# Redesigning a minibinder against ComA

Target sequence: MIRILIVDDHIAVALGTKLILEKEKDFQVIALNSGKATLALLKEKKFDIFMFDLKMPEMNGHDLAKKVIELNPEAKIIIYTGYEIEPYFNSLFDSGVLGFISKTDSEEQIIKIIRSLLTNDVIIPINLLKQLREVDNRFQLEKRSANPLNAKEMNILEQVALGKTNIEIADLLFQSTRTVEYQLTNIFKKLNVESRKKALERAKELNIISIIE

Starting minibinder, 68 residues: MSYFENMLKNGLTLDDLRELAAIVTREIRRGEVTGEMSPEQLETLKEELELTVAEIRRQEAEERRRNQ

Computed backbone of the complex, before any changes:
Amino acid sequence: MIRILIVDDHIAVALGTKLILEKEKDFQVIALNSGKATLALLKEKKFDIFMFDLKMPEMNGHDLAKKVIELNPEAKIIIYTGYEIEPYFNSLFDSGVLGFISKTDSEEQIIKIIRSLLTNDVIIPINLLKQLREVDNRFQLEKRSANPLNAKEMNILEQVALGKTNIEIADLLFQSTRTVEYQLTNIFKKLNVESRKKALERAKELNIISIIE
Amino acid sequence: MSYFENMLKNGLTLDDLRELAAIVTREIRRGEVTGEMSPEQLETLKEELELTVAEIRRQEAEERRRNQ
Repeated sequence: MIRILIVDDHIAVALGTKLILEKEKDFQVIALNSGKATLALLKEKKFDIFMFDLKMPEMNGHDLAKKVIELNPEAKIIIYTGYEIEPYFNSLFDSGVLGFISKTDSEEQIIKIIRSLLTNDVIIPINLLKQLREVDNRFQLEKRSANPLNAKEMNILEQVALGKTNIEIADLLFQSTRTVEYQLTNIFKKLNVESRKKALERAKELNIISIIE
Repeated sequence: MSYFENMLKNGLTLDDLRELAAIVTREIRRGEVTGEMSPEQLETLKEELELTVAEIRRQEAEERRRNQ
């Protein structure tokens, strides 16, 4: 029996998904509606696959995934969401998530992704795979001796260059708005600037962000 | 069509839909009694129950037409 845990604060979606998945004779599915309930249950039960909704109150799927991986580095975690995954993909991947399901995917595709991950294979859409090259580019830029910013700080500044607000950046990075404000203050200090506009100008001068016209 | 509506129409049998409706009804009652759900969560769950019941009625009507 393959043990699957679904966590989605929209419990009817979780229960409906459970009913769909349990048509596979070797699947045994539990559905929960919170990260707290999940962490409590993991003290007593083990699972082969975790499926987390991305956006949940109090503890989102990214934070839940990080906590589960801390408990079990071999945990096989799928983010299962109705939101576009592309803006969140790099942060989710960096946290150890290797399964990505859109709630618009067919039942057959969902099962295919689950079974692939059970055999340590990952199915990643081509557009998400291209985003991994962007992560590697930031790592190479971080290694440059003239660059005062790390890869995370460069990513934040690139979101600023795309016109994202602090609230939007916080959402994309799974952080509070206050944390993003603090990080931007530190970036401005490292670049010796006082504003978002000057930070972008300085970053262009240093050639340390990848989003230029 | 929302993901939930698509799941109801294409992913679940009539028996599955009846089971889902029963389970969701119990969750609504539990949430109302315990206060563990926000009013927004309860409203969403009640809307999802309505969609589930509507799909059950649609499929029951189709079944009656086939059996005539």

The target comes from ComA, a response regulator of a two-component system in Bacillales. The site centres on a target helix that presents Ile11, Ala12, Val13, Leu15, Gly16, Leu19, Ile20 and Lys23, bordered by Asn33 and a loop running from Lys103 to Ser106. The binder meets this largely nonpolar surface with three helices.

Every structure and outcome here is computed, and nothing has been measured. Each mutant is compared with the parent sequence, the best design at that point, and replacements are always in the binder.

## Tryptophan in place of Leu12

This replacement is predicted to be strongly deleterious. Binder Leu12 lies in the loop after the first helix and rests against target Ile20. With tryptophan, the complex cannot be modelled reliably. Both side chains are hydrophobic, so the likely problem is fitting a broad, rigid ring into a space suited to leucine.

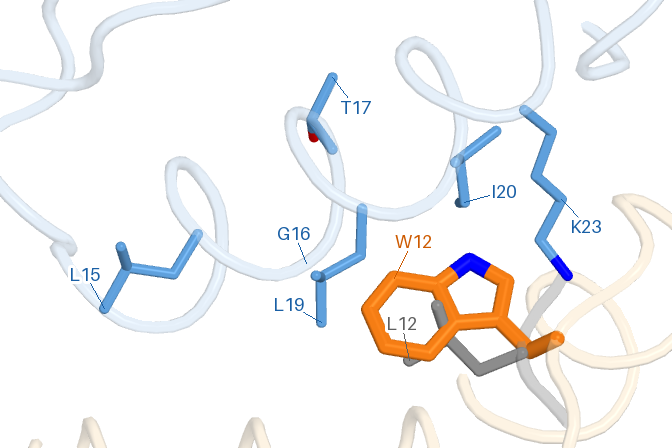
Tryptophan in place of Leu12, overlaid on the parent's pose near target Ile20, with the old side chain gray, the new one orange and target residues blue. In every panel, a dashed line is a polar contact in that particular model; a bond that most other predictions lack is treated as absent in the text.

## Alanine in place of Leu12, arginine in place of Asp16

The pair gives a large predicted loss, and the binder's placement becomes uncertain. Alanine shortens the side chain that reaches target Ile20. Arginine reverses the charge of binder Asp16, which forms a salt bridge from the second helix to target Lys23. Either change could be responsible.

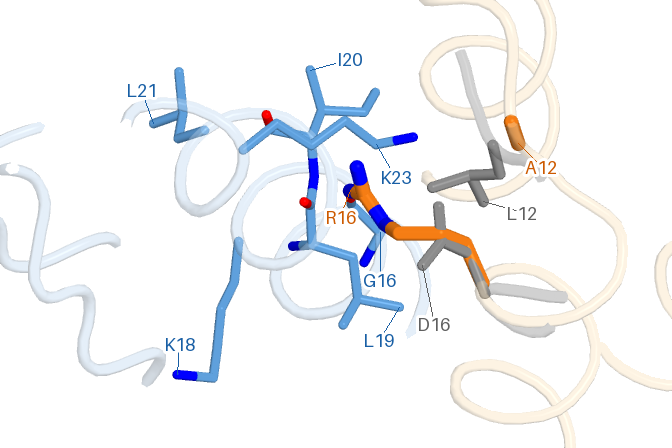
Alanine at 12 and arginine at 16, overlaid on the parent's pose near target Leu19, Ile20 and Lys23.

## Isoleucine in place of Leu12

The modelled interaction gets much weaker, and no dependable pose emerges. Isoleucine matches leucine in size but branches closer to the backbone. Together with the tryptophan result, this suggests that the fit against target Ile20, or the binder's own loop, depends on leucine's particular shape.

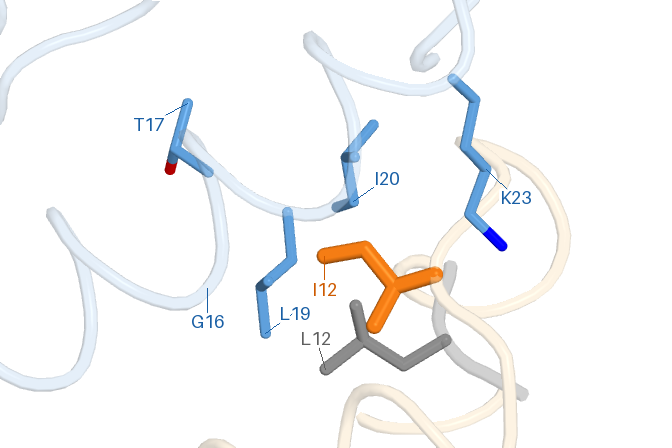
Isoleucine in place of Leu12, overlaid on the parent's pose beside target Leu19 and Ile20.

## Threonine in place of Leu20

Threonine is expected to hurt badly. Binder Leu20, on the second helix, covers target Leu15 and Gly16, whereas the mutant has no trustworthy binding geometry. Glycine leaves room on a helix surface for a partner's side chain, and a short, polar threonine probably fills that room poorly.

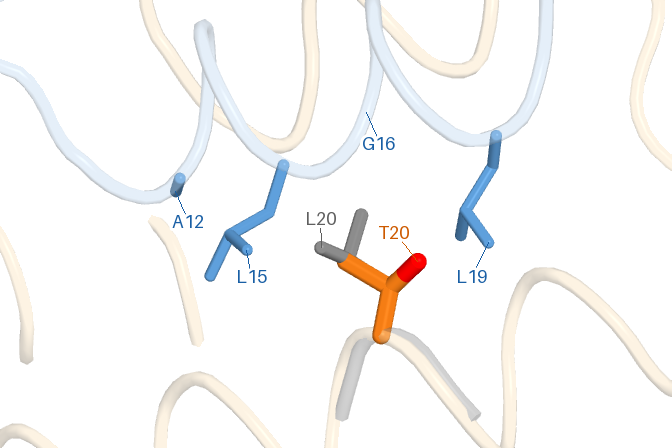
Threonine in place of Leu20, overlaid on the parent's pose at target Leu15 and Gly16.

## Valine in place of Leu20

Valine is predicted to be deleterious, though less so than threonine. Its pose is also too uncertain to read contacts from. Valine resembles threonine without the hydroxyl, so nonpolar character alone seems insufficient. Leucine's reach toward target Leu15 and Gly16, and its greater preference for a helix, may both matter.

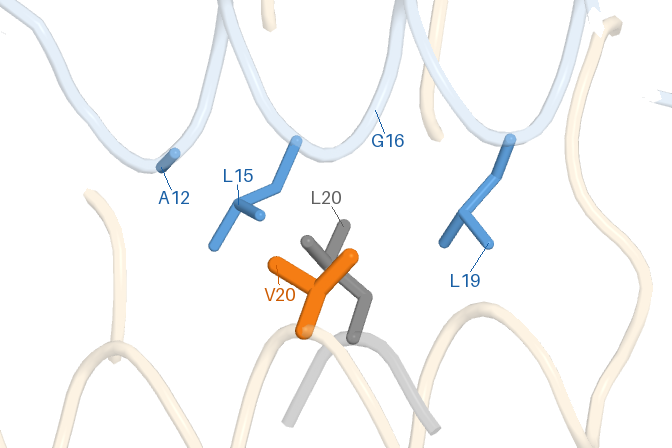
Valine in place of Leu20, with target Ala12, Leu15, Gly16 and Leu19.

## Arginine in place of Gly11

The result is a predicted gain. Binder Gly11, at the end of the first helix, only grazes target Ile20, Lys23 and Glu107. Arginine lies along Ile20 and hydrogen-bonds to the backbone of target Lys103, Thr104 and Asp105. Its long nonpolar stem and hydrogen-donating tip appear well suited to a spot where a hydrophobic patch adjoins a loop. Arg11 joins the parent sequence.

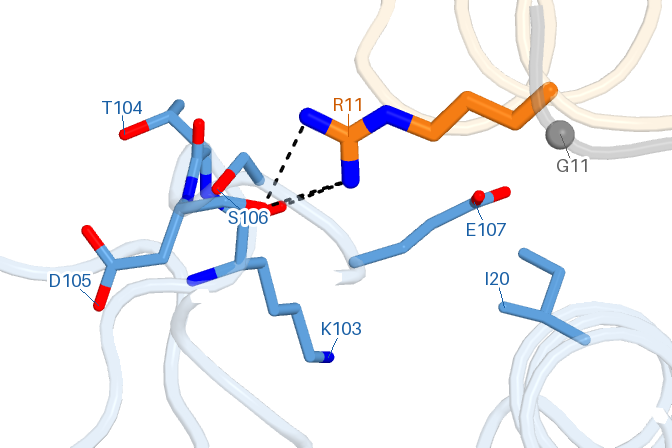
Arginine in place of Gly11, with target Ile20 and the stretch from Lys103 to Glu107.

## Methionine in place of Glu19

The modelled interaction gets weaker. Glutamate and methionine both touch target Leu19 from the second helix, so the more hydrophobic side chain finds no new partner. Meanwhile, binder Met7 loses its contact with target Ile20, which may reflect a small, unfavorable shift in the binder. Glu19 stays.

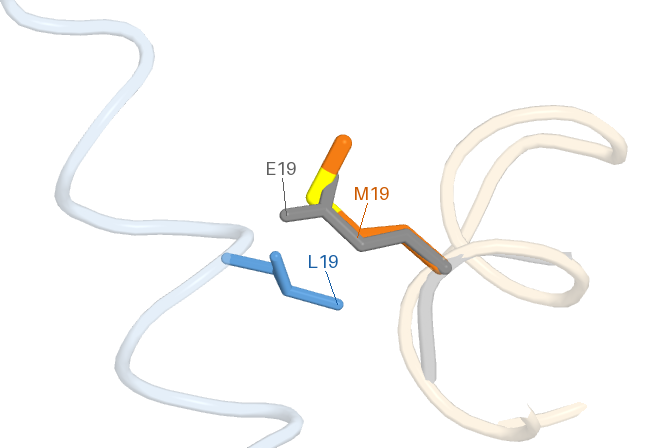
Methionine in place of Glu19, beside target Leu19.

## Isoleucine in place of Leu20, threonine in place of Glu27

Together these are predicted to be strongly deleterious. Binder Leu20 contacts target Leu15, Gly16 and Leu19, while isoleucine keeps Leu19 and trades the others for Ala12. Further along the helix, threonine gives up Glu27's faint contact with target Leu15.

The effects spread: binder Arg11 loses its hydrogen bonds to target Thr104 and Asp105, and binder Tyr3 switches its hydrogen bond from target Tyr80 to Thr17. New contacts, such as binder Thr44 with target His10, apparently do not compensate. The result fits a preference for leucine at 20, although neither replacement is isolated.

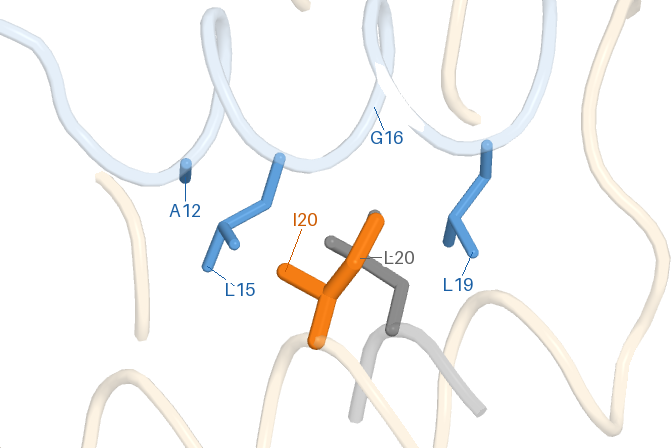
Isoleucine in place of Leu20, among target Ala12, Leu15, Gly16 and Leu19.

## Leucine in place of Asp16, lysine in place of Val53

This mutant is predicted to be beneficial. Binder Asp16's salt bridge to target Lys23 gives way to leucine's light contact with Leu19 and Lys23. Position 53, on the third helix, has no lasting target contact as either valine or lysine. The contacts do not explain the gain or assign it to one replacement, but the salt bridge is evidently dispensable here. Both are carried forward.

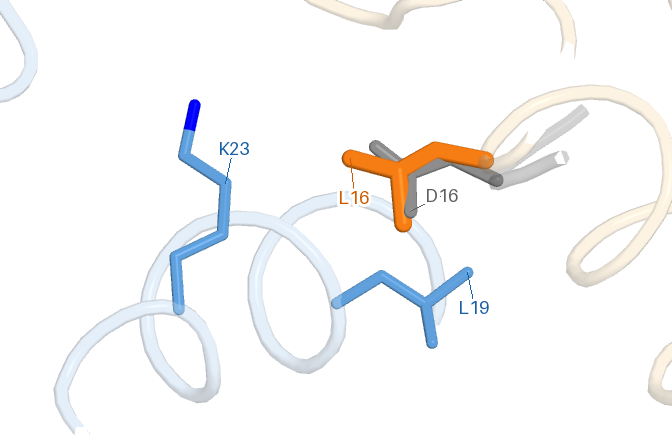
Leucine in place of Asp16, near target Leu19 and Lys23.

## Threonine in place of Ser2

The change is predicted to be neutral. Neither small polar residue engages the target steadily from the binder's N-terminal end, so an added methyl group has little to act on. The parent sequence keeps Ser2.

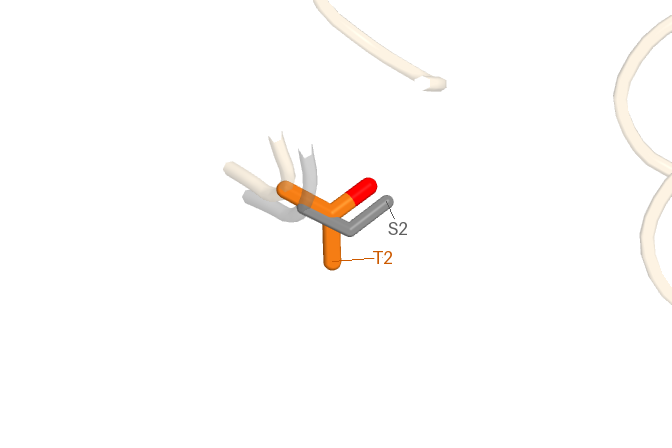
Threonine in place of Ser2, with no target residue close enough to draw.

## Leucine in place of Phe4, glutamine in place of Leu16

A large predicted loss follows. Leucine at binder position 4 still meets target Ala12 and Val13, and glutamine at 16 still brushes Leu19 and Lys23. On the third helix, binder Leu45 loses contact with target Ala12, while binder Glu48 gains a hydrogen bond to that residue's backbone. Both replacements reduce hydrophobic surface, a plausible cause, but their effects cannot be separated.

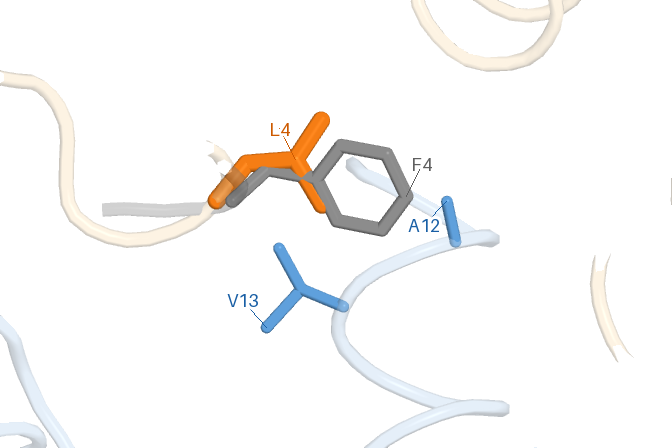
Leucine in place of Phe4, against target Ala12 and Val13.

## Glutamate in place of Ile23

Glutamate is expected to help. On the second helix, binder Ile23 touches target Leu15 and Leu19, and glutamate retains only Leu15, so the contacts offer no clear explanation. Glutamate may suit the helix or a partly exposed position better. Target Lys18 is nearby, but no salt bridge is seen. Glu23 enters the parent sequence.

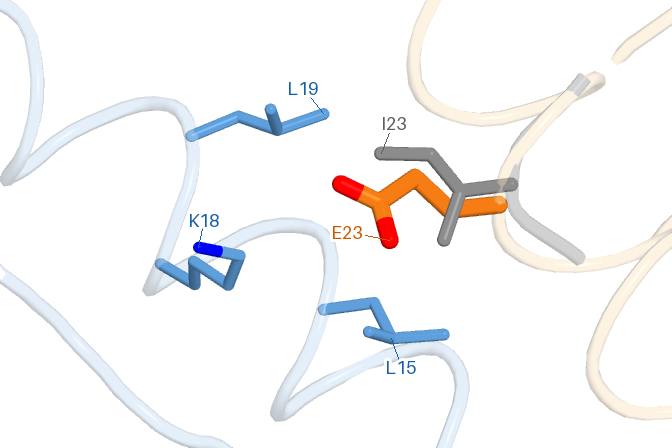
Glutamate in place of Ile23, near target Leu15, Lys18 and Leu19.

## Tryptophan in place of Glu27

The modelled interaction gets stronger. Binder Glu27 only skims target Ile11 and Leu15, whereas tryptophan settles against both and extends to Asn33. Its broad ring probably covers nonpolar surface that glutamate leaves exposed. Trp27 is kept.

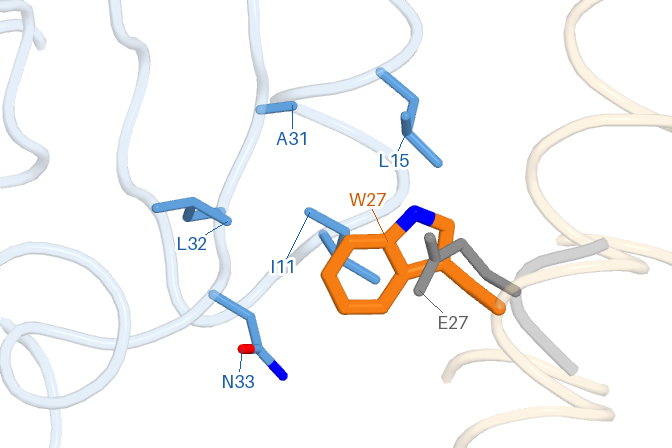
Tryptophan in place of Glu27, with target Ile11, Leu15 and Asn33.

## Isoleucine in place of Val24

Predicted binding is essentially unchanged. Either residue contacts target Ala12 from the second helix, and isoleucine's extra carbon reaches no further partner. The position seems to tolerate a little more bulk, and Val24 is retained.

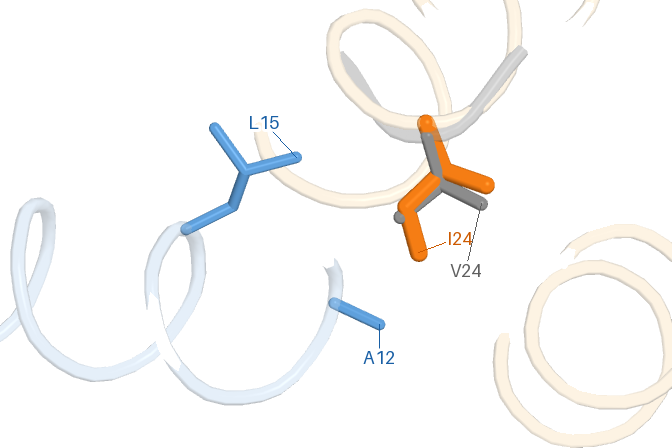
Isoleucine in place of Val24, beside target Ala12 and Leu15.

## Alanine in place of Leu12, lysine in place of Glu19

The combination is expected to hurt considerably. Alanine loses binder Leu12's contact with target Ile20, although binder Leu16 now reaches that residue. Lysine touches target Leu19 just as glutamate does. The missing leucine is a likely cause, given the earlier mutants at 12, but the charge reversal at 19 may contribute.

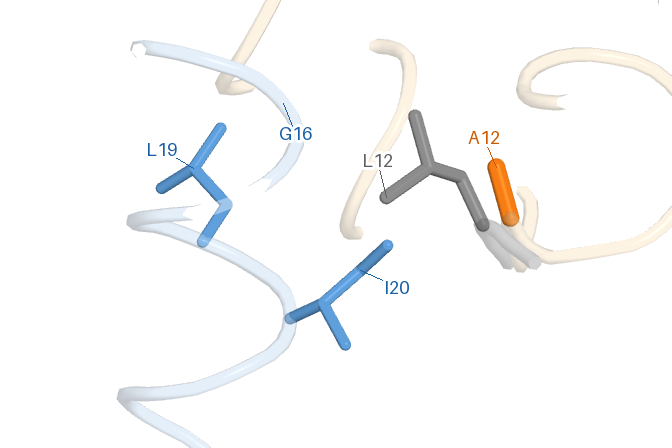
Alanine in place of Leu12, near target Gly16, Leu19 and Ile20.

## Leucine in place of Trp27

Leucine brings a large predicted loss. It keeps tryptophan's contact with target Ile11 but no longer reaches Leu15 or Asn33. Binder Glu23 also loses target Leu15, and binder Val24 and Leu45 both lose Ala12. The large ring therefore seems to help seat its neighbors as well as covering its own patch.

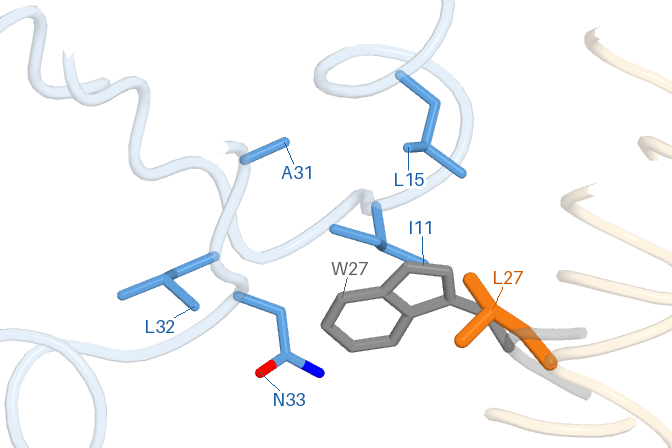
Leucine in place of Trp27, with target Ile11, Leu15 and Asn33.

## The resulting design

The best design overall carries Arg11, Leu16, Glu23, Trp27 and Lys53. Its interface is modelled with confidence, and it is predicted to bind far better than the starting minibinder.

Final sequence: MSYFENMLKNRLTLDLLRELAAEVTRWIRRGEVTGEMSPEQLETLKEELELTKAEIRRQEAEERRRNQ

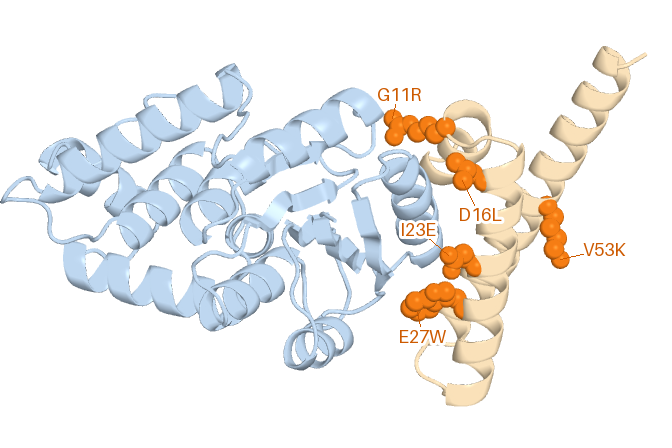
The final complex, with the target pale blue, the binder pale orange and side chains that differ from the start as orange spheres.

## What this target wants from a binder

The predictions favor closely fitted hydrophobic side chains along the target helix. Leucine is preferred at binder position 12, against target Ile20, and at 20, over target Leu15, Gly16 and Leu19. Binder Tyr3, Phe4, Met7, Val24, Leu45 and Glu48 complete the modelled surface, with valine and isoleucine about equal at 24.

At the edges, the models favor long or broad side chains: arginine at 11 to hydrogen-bond with the backbone of target Lys103 to Asp105, and tryptophan at 27 to span target Ile11, Leu15 and Asn33. Glutamate is preferred to methionine at 19 and to isoleucine at 23, so added hydrophobicity is not always expected to help. Leucine at 16 is favored together with Lys53, without a salt bridge to target Lys23.

The predictions argue against shortened or beta-branched residues at 12 and 20, a bulky ring at 12, leucine in place of Trp27, and giving up Phe4 and Leu16 together.